A single leucine on one of the target's helices sits among all three binding loops of our starting nanobody. The target is AaceriAAR054Cp from Eremothecium, and the sequence shown may be just one domain of it.

Target: MATSDSNADHLKSKGNEFYSKGDYETAVVYYKNASLADASNPVHLANMSMALLKLERWQDALSACNKALAIMEQESMSDNKVLQKVQWRKNMAQERLAGTEKDTSSISQNVRARYRDILIEEVDDLPEELQ

Starting nanobody: QVQLVESGGGLVRTGGSLRLSCAASGSTDSIDAAKWYRQAPGLQREWIATIYIGGIREYASSVEGRFTGSRENEETVYLYLNNLEPEDTAVYYCEVQYLRTFKRYWGQGTQVTVSS

Backbone model:
């Protein structure tokens, strides 16, 4: 029988593969399933949050970040690098949600769209340590 | 409260087939993962299948090719047992998991008995 950790590693690897191809919808599915297979590991939800940001699914990304933070607190994790990445992604999602709600003009929406594109392209791809 | 009911067990002859059902009630959330286990008398509980989101499924080598998991809807999953052998005799349990709450629920099991 494969262990839960072994299944989660396979699912994470598949998620990383699709993420690298730009298929962020499929990556989200694999990262979510990896989290179900390995519920005490916040990395899977952290990876999922990055894919959700690429899809501009801000509320979903915020939710994934909050769940990853809850796991880190519950497991008393001290990995500052993962924590910092999740916090940064959470802040980015919150900023996009707040800006979108406050700005409904077509001119402002065009400026927001350009800013959103720049922000997303400046977000690093998954580093190996998040695997 | 979430309540989980397994059903579909019974007595079948070698080579027979059954469909087990795992139905959750009392939740507004969809099942995120469903795991099937079995426990034969005097043995440890054995994982046999997981039905994940997005049509992704995993099986223990002991049942791969004979058992198929499927999702009926947001509240119900199935496990199809084909080409049953006496060694498949066990109580079959379903565990469902919800990602939103990190909660896992399981039922009392359903008996499968395979006769020669």
């Amino acid at each position: 029988m494969a262990t839960s950790d072994s299944n989660a590693d396979h699912l994470k690897s598949k998620g990383n593969e699709f993420y690298s191809k730009g298929d962020y919808e499929t990556a989200v599915v694999y990262y979510k399933n990896a989290s179900l297979a390995d519920a005490s590991n916040p990395v899977h939800l952290a990876n999922m949050s990055m894919a959700l940001l690429k899809l501009e699914r801000w509320q979903d990304a915020l939710s994934a970040c909050n769940k990853a933070l809850a796991i880190m607190e519950q497991e008393s994790m001290s990995d500052n690098k993962v924590l910092q990445k999740v916090q940064w992604r959470k802040n980015m999602a919150q900023e996009r949600l707040a800006g979108t709600e406050k700005d409904t003009s077509s001119i402002s929406q065009n400026v927001r769209a350009r800013y959103r594109d720049i922000l997303i392209e400046e977000v690093d791809d998954l580093p190996e340590e998040l695997q | 409260q979430v309540q989980l009911v397994e059903s579909g067990g019974g007595l079948v002859r070698t080579g027979g087939s059954l469909r087990l059902s795992c139905a959750a009630s009392g939740s507004t959330d969809s099942i995120d993962a469903a795991k099937w286990y079995r426990q034969a008398p005097g043995l440890q509980r054995e994982w046999i299948a997981t039905i994940y989101i997005g049509g992704i499924r995993e099986y223990a080598s002991s049942v791969e090719g004979r058992f198929t998991g499927s999702r009926e809807n947001e509240e119900t999953v199935y496990l199809y047992l084909n080409n049953l052998e006496p060694e498949d005799t066990a109580v079959y349990y379903c565990e469902v998991q919800y990602l939103r709450t990190f909660k896992r629920y399981w039922g009392q099991g359903t008996q499968v008995t395979v006769s020669s």

Nothing here is measured: every structure and outcome is a computed prediction. Numbering runs sequentially along each chain and follows no antibody scheme.

That leucine is Leu36, and the nanobody surrounds it with Asp32 and Ala33 of CDR1, Ile53 of CDR2, and Gln97 and Leu99 of CDR3. Each candidate is made from, and compared with, the best design so far, which we call the parent.

Problem: The binder's Ala33 rests on target Leu36, while Ile53 touches target Lys32 and Leu36 and hydrogen-bonds through its backbone to Asn33. What happens with Ala33Val and Ile53Phe together?

Solution: The calculation strongly disfavors the pair and finds no reliable docking arrangement. A phenyl ring may crowd the target helix, but we cannot separate the two mutations. The starting design remains the parent.

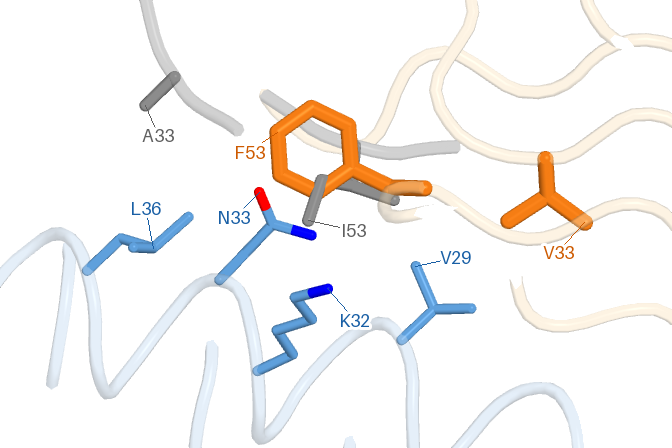
Ile53Phe and Ala33Val near target Lys32, Asn33 and Leu36, with old side chains gray, new ones orange and target residues blue. Only one of the repeated predictions is pictured each time, with dashes for its possible hydrogen bonds; a bond that most other predictions lack is treated as absent in the text.

Problem: Ile56 in CDR2 lies against target Tyr30. How does its isomer fare, in Ile56Leu?

Solution: This candidate is predicted to bind worse and is dropped. Its placement is uncertain. Since size and hydrophobicity hardly change, the fit against the ring probably depends on where the side chain branches.

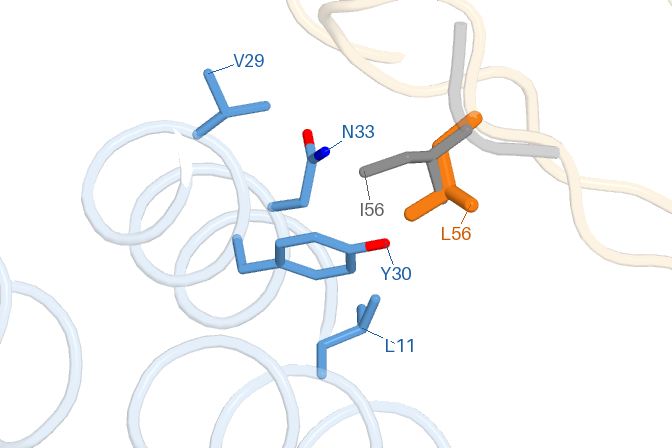
Ile56Leu beside target Val29, Tyr30 and Asn33.

Problem: Glu58 in CDR2 touches and hydrogen-bonds to Asn7, near the target's N-terminus. What does removing its charge with Glu58Gln do?

Solution: The calculation favors it, and it becomes the parent. Gln58 bonds to the backbone of target Asn7 and also reaches Leu11, while the binder's framework Trp47 gains contact with target Thr3. In this arrangement, a neutral amide may sit more easily beside the nonpolar leucine.

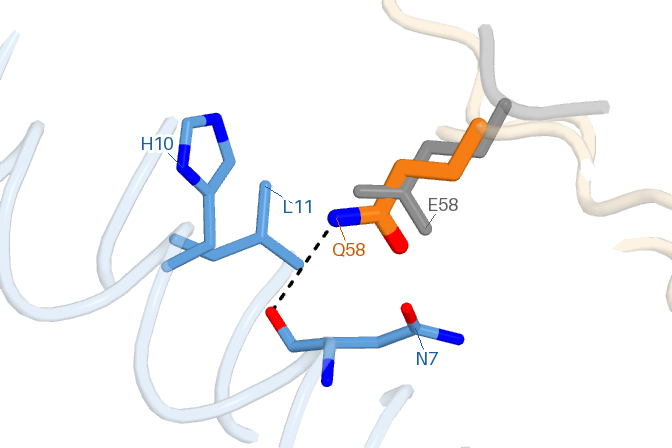
Glu58Gln with target Asn7, His10 and Leu11.

Problem: Leu99 in CDR3 leans on target Lys32 and Leu36. What do you expect from an aromatic ring there, Leu99Phe?

Solution: It is predicted to bind better, and we carry it forward. Phe99 keeps both contacts and adds target Leu45, Met48 and Lys67. The backbones of binder Phe99 and Arg100 also hydrogen-bond to Lys67. The ring likely covers a nonpolar patch among the helices that leucine cannot span.

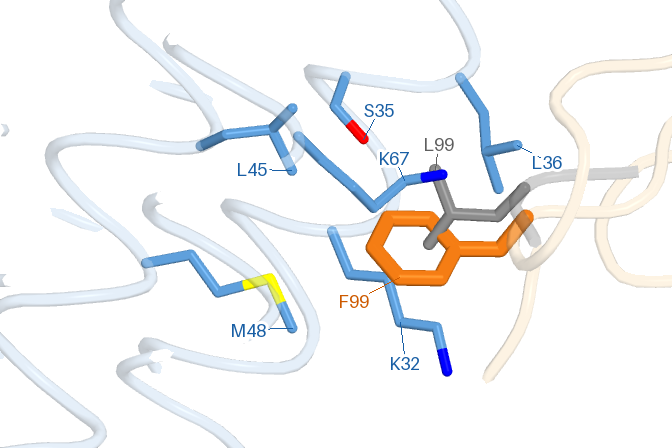
Leu99Phe among target Lys32, Leu36, Leu45, Met48 and Lys67.

Problem: In CDR1, Asp32 touches target Leu36, and Lys35 hydrogen-bonds to that leucine's backbone. What follows from Asp32Val with Lys35Tyr?

Solution: By the model, this candidate is far less likely to bind, so the parent stays. No convincing complex emerges. Tyrosine may be unable to replace the lysine's bond, or valine may reshape the loop.

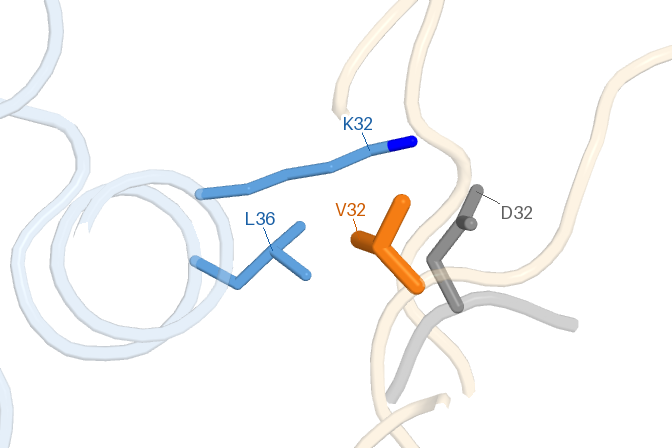
Asp32Val laid onto the parent's pose, near target Lys32 and Leu36.

Problem: Binder Asp32 still touches target Leu36, and Arg100 in CDR3 bonds through its backbone to target Lys67. How about Asp32Asn with Arg100Leu?

Solution: Predicted binding is much worse, and neither mutation is kept. The model cannot place the nanobody with confidence. Both candidates that replace Asp32 fare badly, hinting that the aspartate matters, but each carries a second mutation.

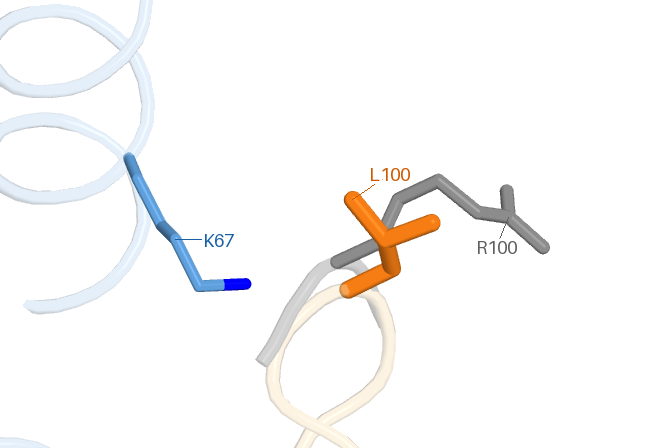
Arg100Leu next to target Lys67.

Problem: Tyr52 in CDR2 lies across target Leu11, Asn33 and Ala37. What does the smaller side chain of Tyr52Thr bring?

Solution: It is heavily disfavored by the calculation and set aside. No dependable pose remains, plausibly because threonine is too short to bridge the surfaces that the ring covers.

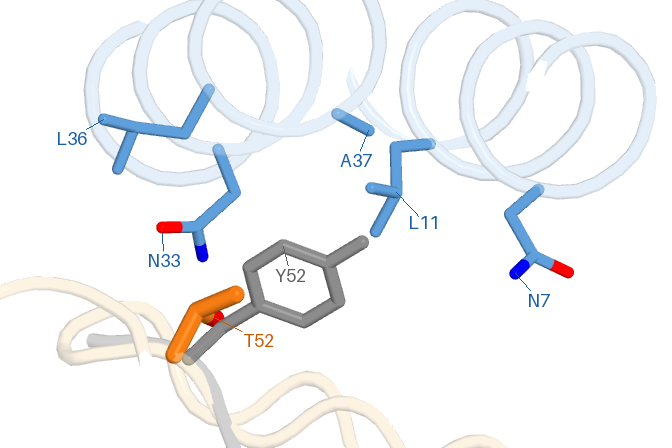
Tyr52Thr laid onto the parent's pose, with target Leu11, Asn33 and Ala37.

Problem: The binder's Arg100 holds target Lys67 by a backbone hydrogen bond. Does changing the side chain, with Arg100Tyr, make a difference?

Solution: Yes, the model makes it less likely to bind, and arginine stays. Tyr100 only grazes target Lys32, Ser63 and Lys67, the bond disappears, and binder Phe102 loses target Leu45. The side chain seems to influence how the loop sits.

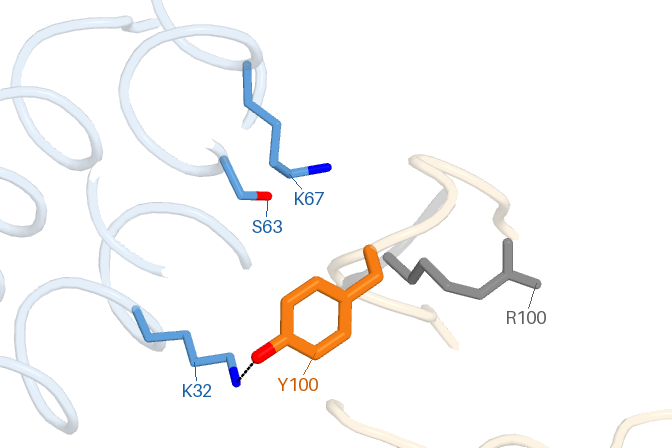
Arg100Tyr with target Lys32, Ser63 and Lys67.

Problem: Phe102 in CDR3 contacts target Leu36, Ala39 and Leu45. What comes of exchanging one hydrophobic residue for another, Phe102Ile?

Solution: The calculation disfavors the exchange, leaving the parent in place. Ile102 gives up those contacts and touches only target Lys67. A compact, branched side chain apparently lacks the ring's reach.

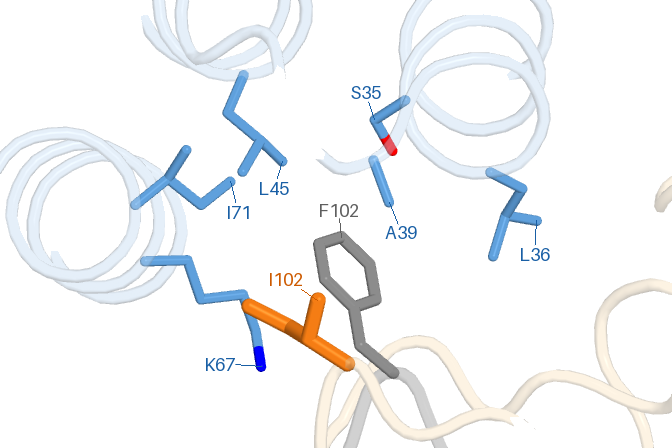
Phe102Ile amid target Leu36, Ala39, Leu45 and Lys67.

Problem: Return to binder Arg100 and its backbone bond to target Lys67. Where would you place Arg100Lys?

Solution: It is predicted to bind about as well as the parent, which we retain. Lys100 makes the same bond, suggesting that either long, flexible, positive side chain supports this loop shape.

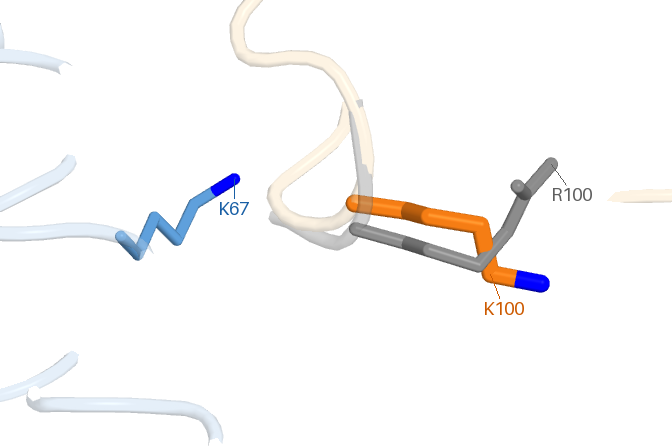
Arg100Lys alongside target Lys67.

Problem: Binder Ala33 sits on target Leu36, and Phe102 on target Leu36, Ala39 and Leu45. What happens when Ala33Val accompanies Phe102Tyr?

Solution: The pair is favored by the calculation and becomes the parent. Val33 stays on Leu36, while Tyr102 hydrogen-bonds to target Ser35 and touches Leu36, Ala39 and Lys67. Binder Ile53 gains packing against target Asn33, although binder Asp32 and Lys35 let go of Leu36, and Trp47 of target Asn7. Fuller packing or the new bond could be responsible. Since valine is acceptable here, Ile53Phe becomes the likelier culprit in our first candidate.

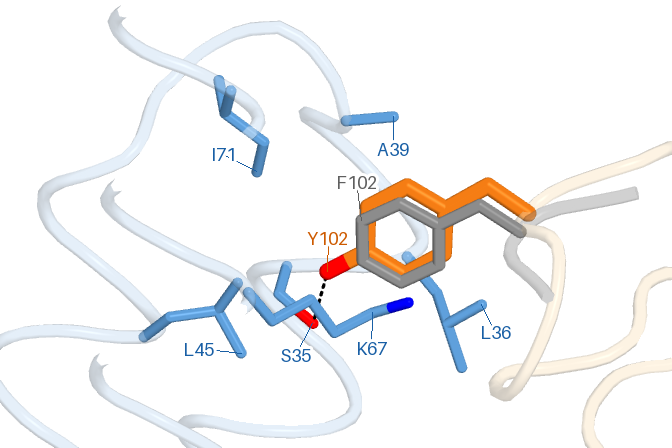
Phe102Tyr with target Ser35, Leu36, Ala39 and Lys67.

Problem: Binder Tyr52 now rests against target Leu11 and Asn33. What if Tyr52Phe takes away its hydroxyl?

Solution: The calculation has no real preference, so the parent stands. Phe52 keeps both contacts, which suggests that the ring does the work.

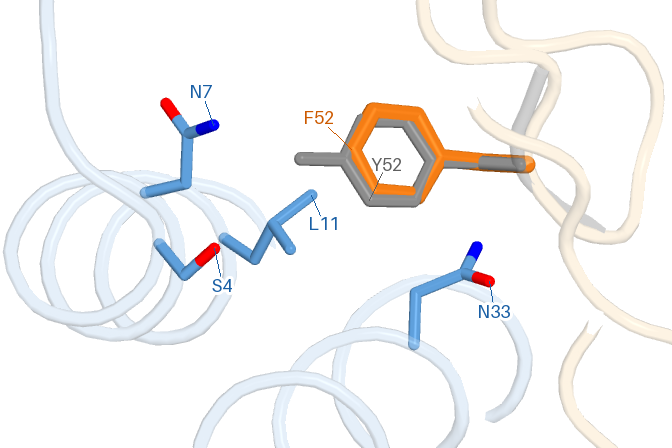
Tyr52Phe near target Leu11 and Asn33.

Problem: In CDR2, Tyr52 touches target Leu11 and Asn33, and Gln58 hydrogen-bonds to target Asn7. How does Tyr52Trp fare with Gln58Glu, which restores the original glutamate?

Solution: This candidate is more likely to bind, by the model, and both mutations go forward. Trp52 keeps the old contacts and adds target Asp5 and Ala37. Glu58 bonds to the side chain and backbone of target Ser6, despite lying near the like charge of Asp5. Binder Thr50 gains a hydrogen bond to Asp5, and Trp47 settles against target Thr3 and Asp5. The larger ring may help arrange the target's N-terminal loop in a way that suits glutamate, though neither mutation is tested alone in this parent.

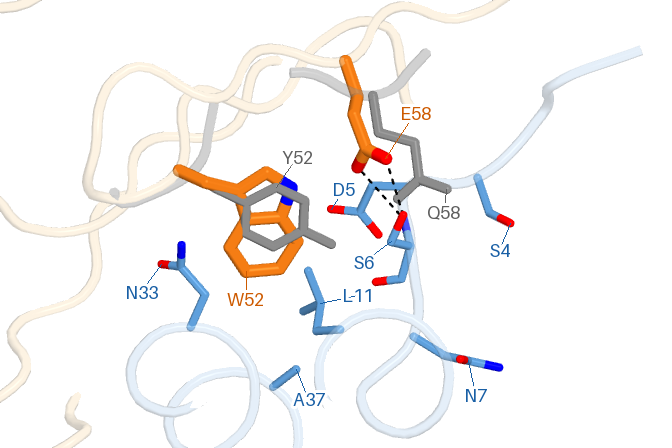
Tyr52Trp and Gln58Glu with target Asp5, Ser6, Leu11, Asn33 and Ala37.

Problem: Binder Tyr102 hydrogen-bonds to target Ser35 and contacts Leu36, Ala39 and Lys67. What does the reversal Tyr102Phe do?

Solution: Predicted binding is essentially unchanged, and tyrosine stays. Phe102 loses the bond but keeps the packing and adds target Ile71. The hydroxyl thus looks dispensable, an indirect hint that Val33 contributes to the earlier paired gain.

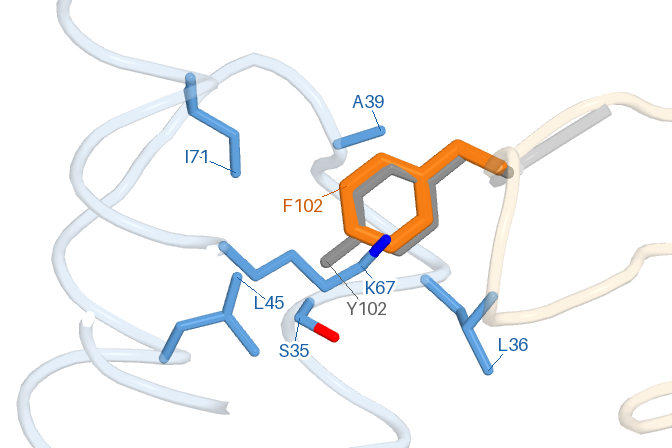
Tyr102Phe among target Ser35, Leu36, Lys67 and Ile71.

Problem: Binder Phe99 covers target Lys32, Leu36, Leu45 and Lys67, with a backbone bond to the last. Does the added hydroxyl of Phe99Tyr matter?

Solution: It is neither favored nor disfavored by the calculation, so we keep phenylalanine. Tyr99 makes the same contacts, and its hydroxyl seems to find room without gaining a partner.

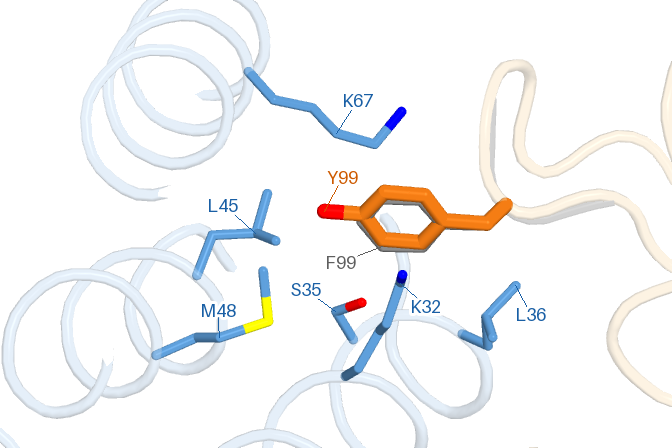
Phe99Tyr with target Lys32, Leu36, Leu45 and Lys67.

Problem: Binder Ile56 still lies on target Tyr30. What is your guess for Ile56Asp?

Solution: It is predicted to bind far worse and is discarded. The model finds no trustworthy pose. A short, charged side chain probably loses the nonpolar contact and is costly to pull out of water.

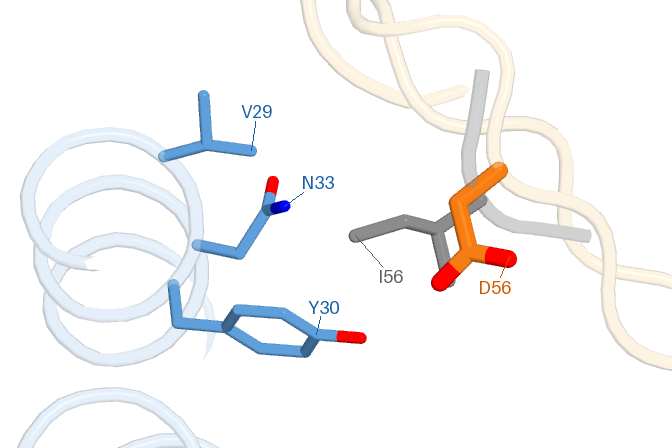
Ile56Asp near target Val29, Tyr30 and Asn33.

Problem: Binder Trp52 spans target Asp5, Leu11, Asn33 and Ala37. Its neighbor Ile53 touches target Lys32, Asn33 and Leu36, bonding to Asn33 through its backbone. What about Trp52Leu with Ile53Gln?

Solution: The calculation disfavors this candidate, and the parent remains. Leu52 touches only target Val29 and Asn33, while Gln53 hydrogen-bonds to target Lys32. New contacts appear, including a salt bridge from binder Asp32 to target Lys32, but binder Trp47, Thr50 and Glu58 each lose packing against the target's N-terminal loop. The interface seems to shift, with gains too small to repay the losses, and either mutation could be the cause.

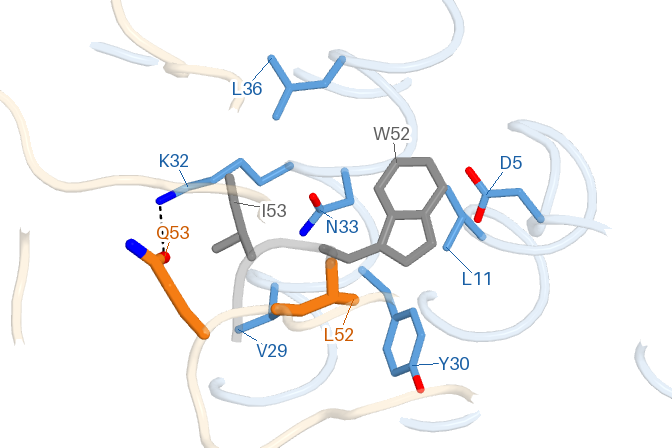
Trp52Leu and Ile53Gln with target Asp5, Val29, Lys32, Asn33 and Leu36.

Problem: Gly54 in CDR2 just brushes target Val29. What happens when Gly54Val gives it a side chain?

Solution: Binding becomes far less likely, by the model, and glycine stays. There is no reliable complex whose contacts could explain why. The turn may need glycine's backbone freedom, or may lack room for valine.

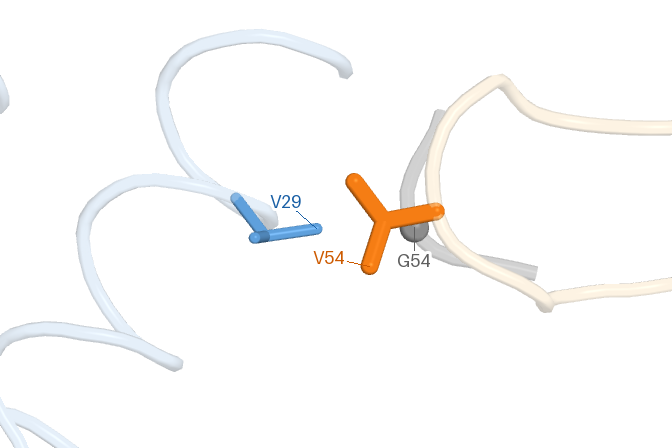
Gly54Val laid onto the parent's pose, beside target Val29.

The best design overall is the parent that emerges from Tyr52Trp with Gln58Glu. It differs from the start by Ala33Val, Tyr52Trp, Leu99Phe and Phe102Tyr, and is predicted to bind far better, with a confidently modelled interface.

Final nanobody: QVQLVESGGGLVRTGGSLRLSCAASGSTDSIDVAKWYRQAPGLQREWIATIWIGGIREYASSVEGRFTGSRENEETVYLYLNNLEPEDTAVYYCEVQYFRTYKRYWGQGTQVTVSS

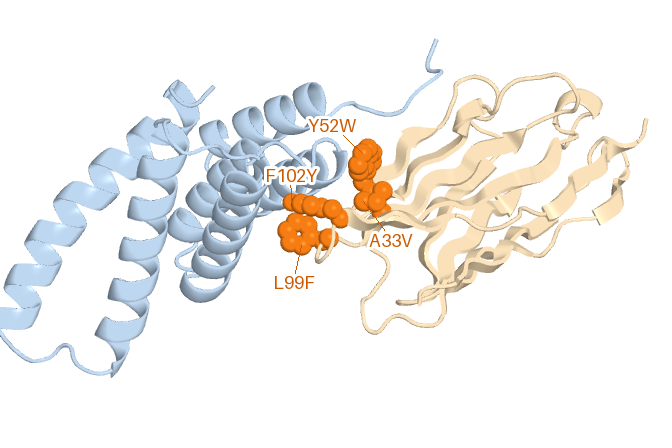
The whole final complex, with the target pale blue, the binder pale orange and the side chains that differ from the start as orange spheres.

So what does this target want from a binder? The predictions favor enclosing its Leu36, here with the binder's Val33, Ile53, Gln97 and aromatic rings at 99 and 102. Phenylalanine and tyrosine serve about equally at those two positions, while leucine at 99 and isoleucine at 102 do less well. Arginine or lysine at binder position 100 preserves the backbone bond to target Lys67, which tyrosine loses.

In CDR2, the predictions favor an aromatic residue at 52 against target Leu11 and Asn33, glycine at 54, and isoleucine at 56 against target Tyr30. Position 58 appears to depend on its surroundings: glutamine is preferred in the starting design, whereas the best design pairs Glu58 with Trp52 and holds the target's N-terminal loop with help from binder Lys35, Trp47, Thr50 and Ser61.

The calculations argue against removing the binder's ring at 52, putting valine at 54, or changing the branching or charge at 56. Replacing binder Asp32, Lys35 or Ile53 also looks risky, though that evidence comes only from paired mutations.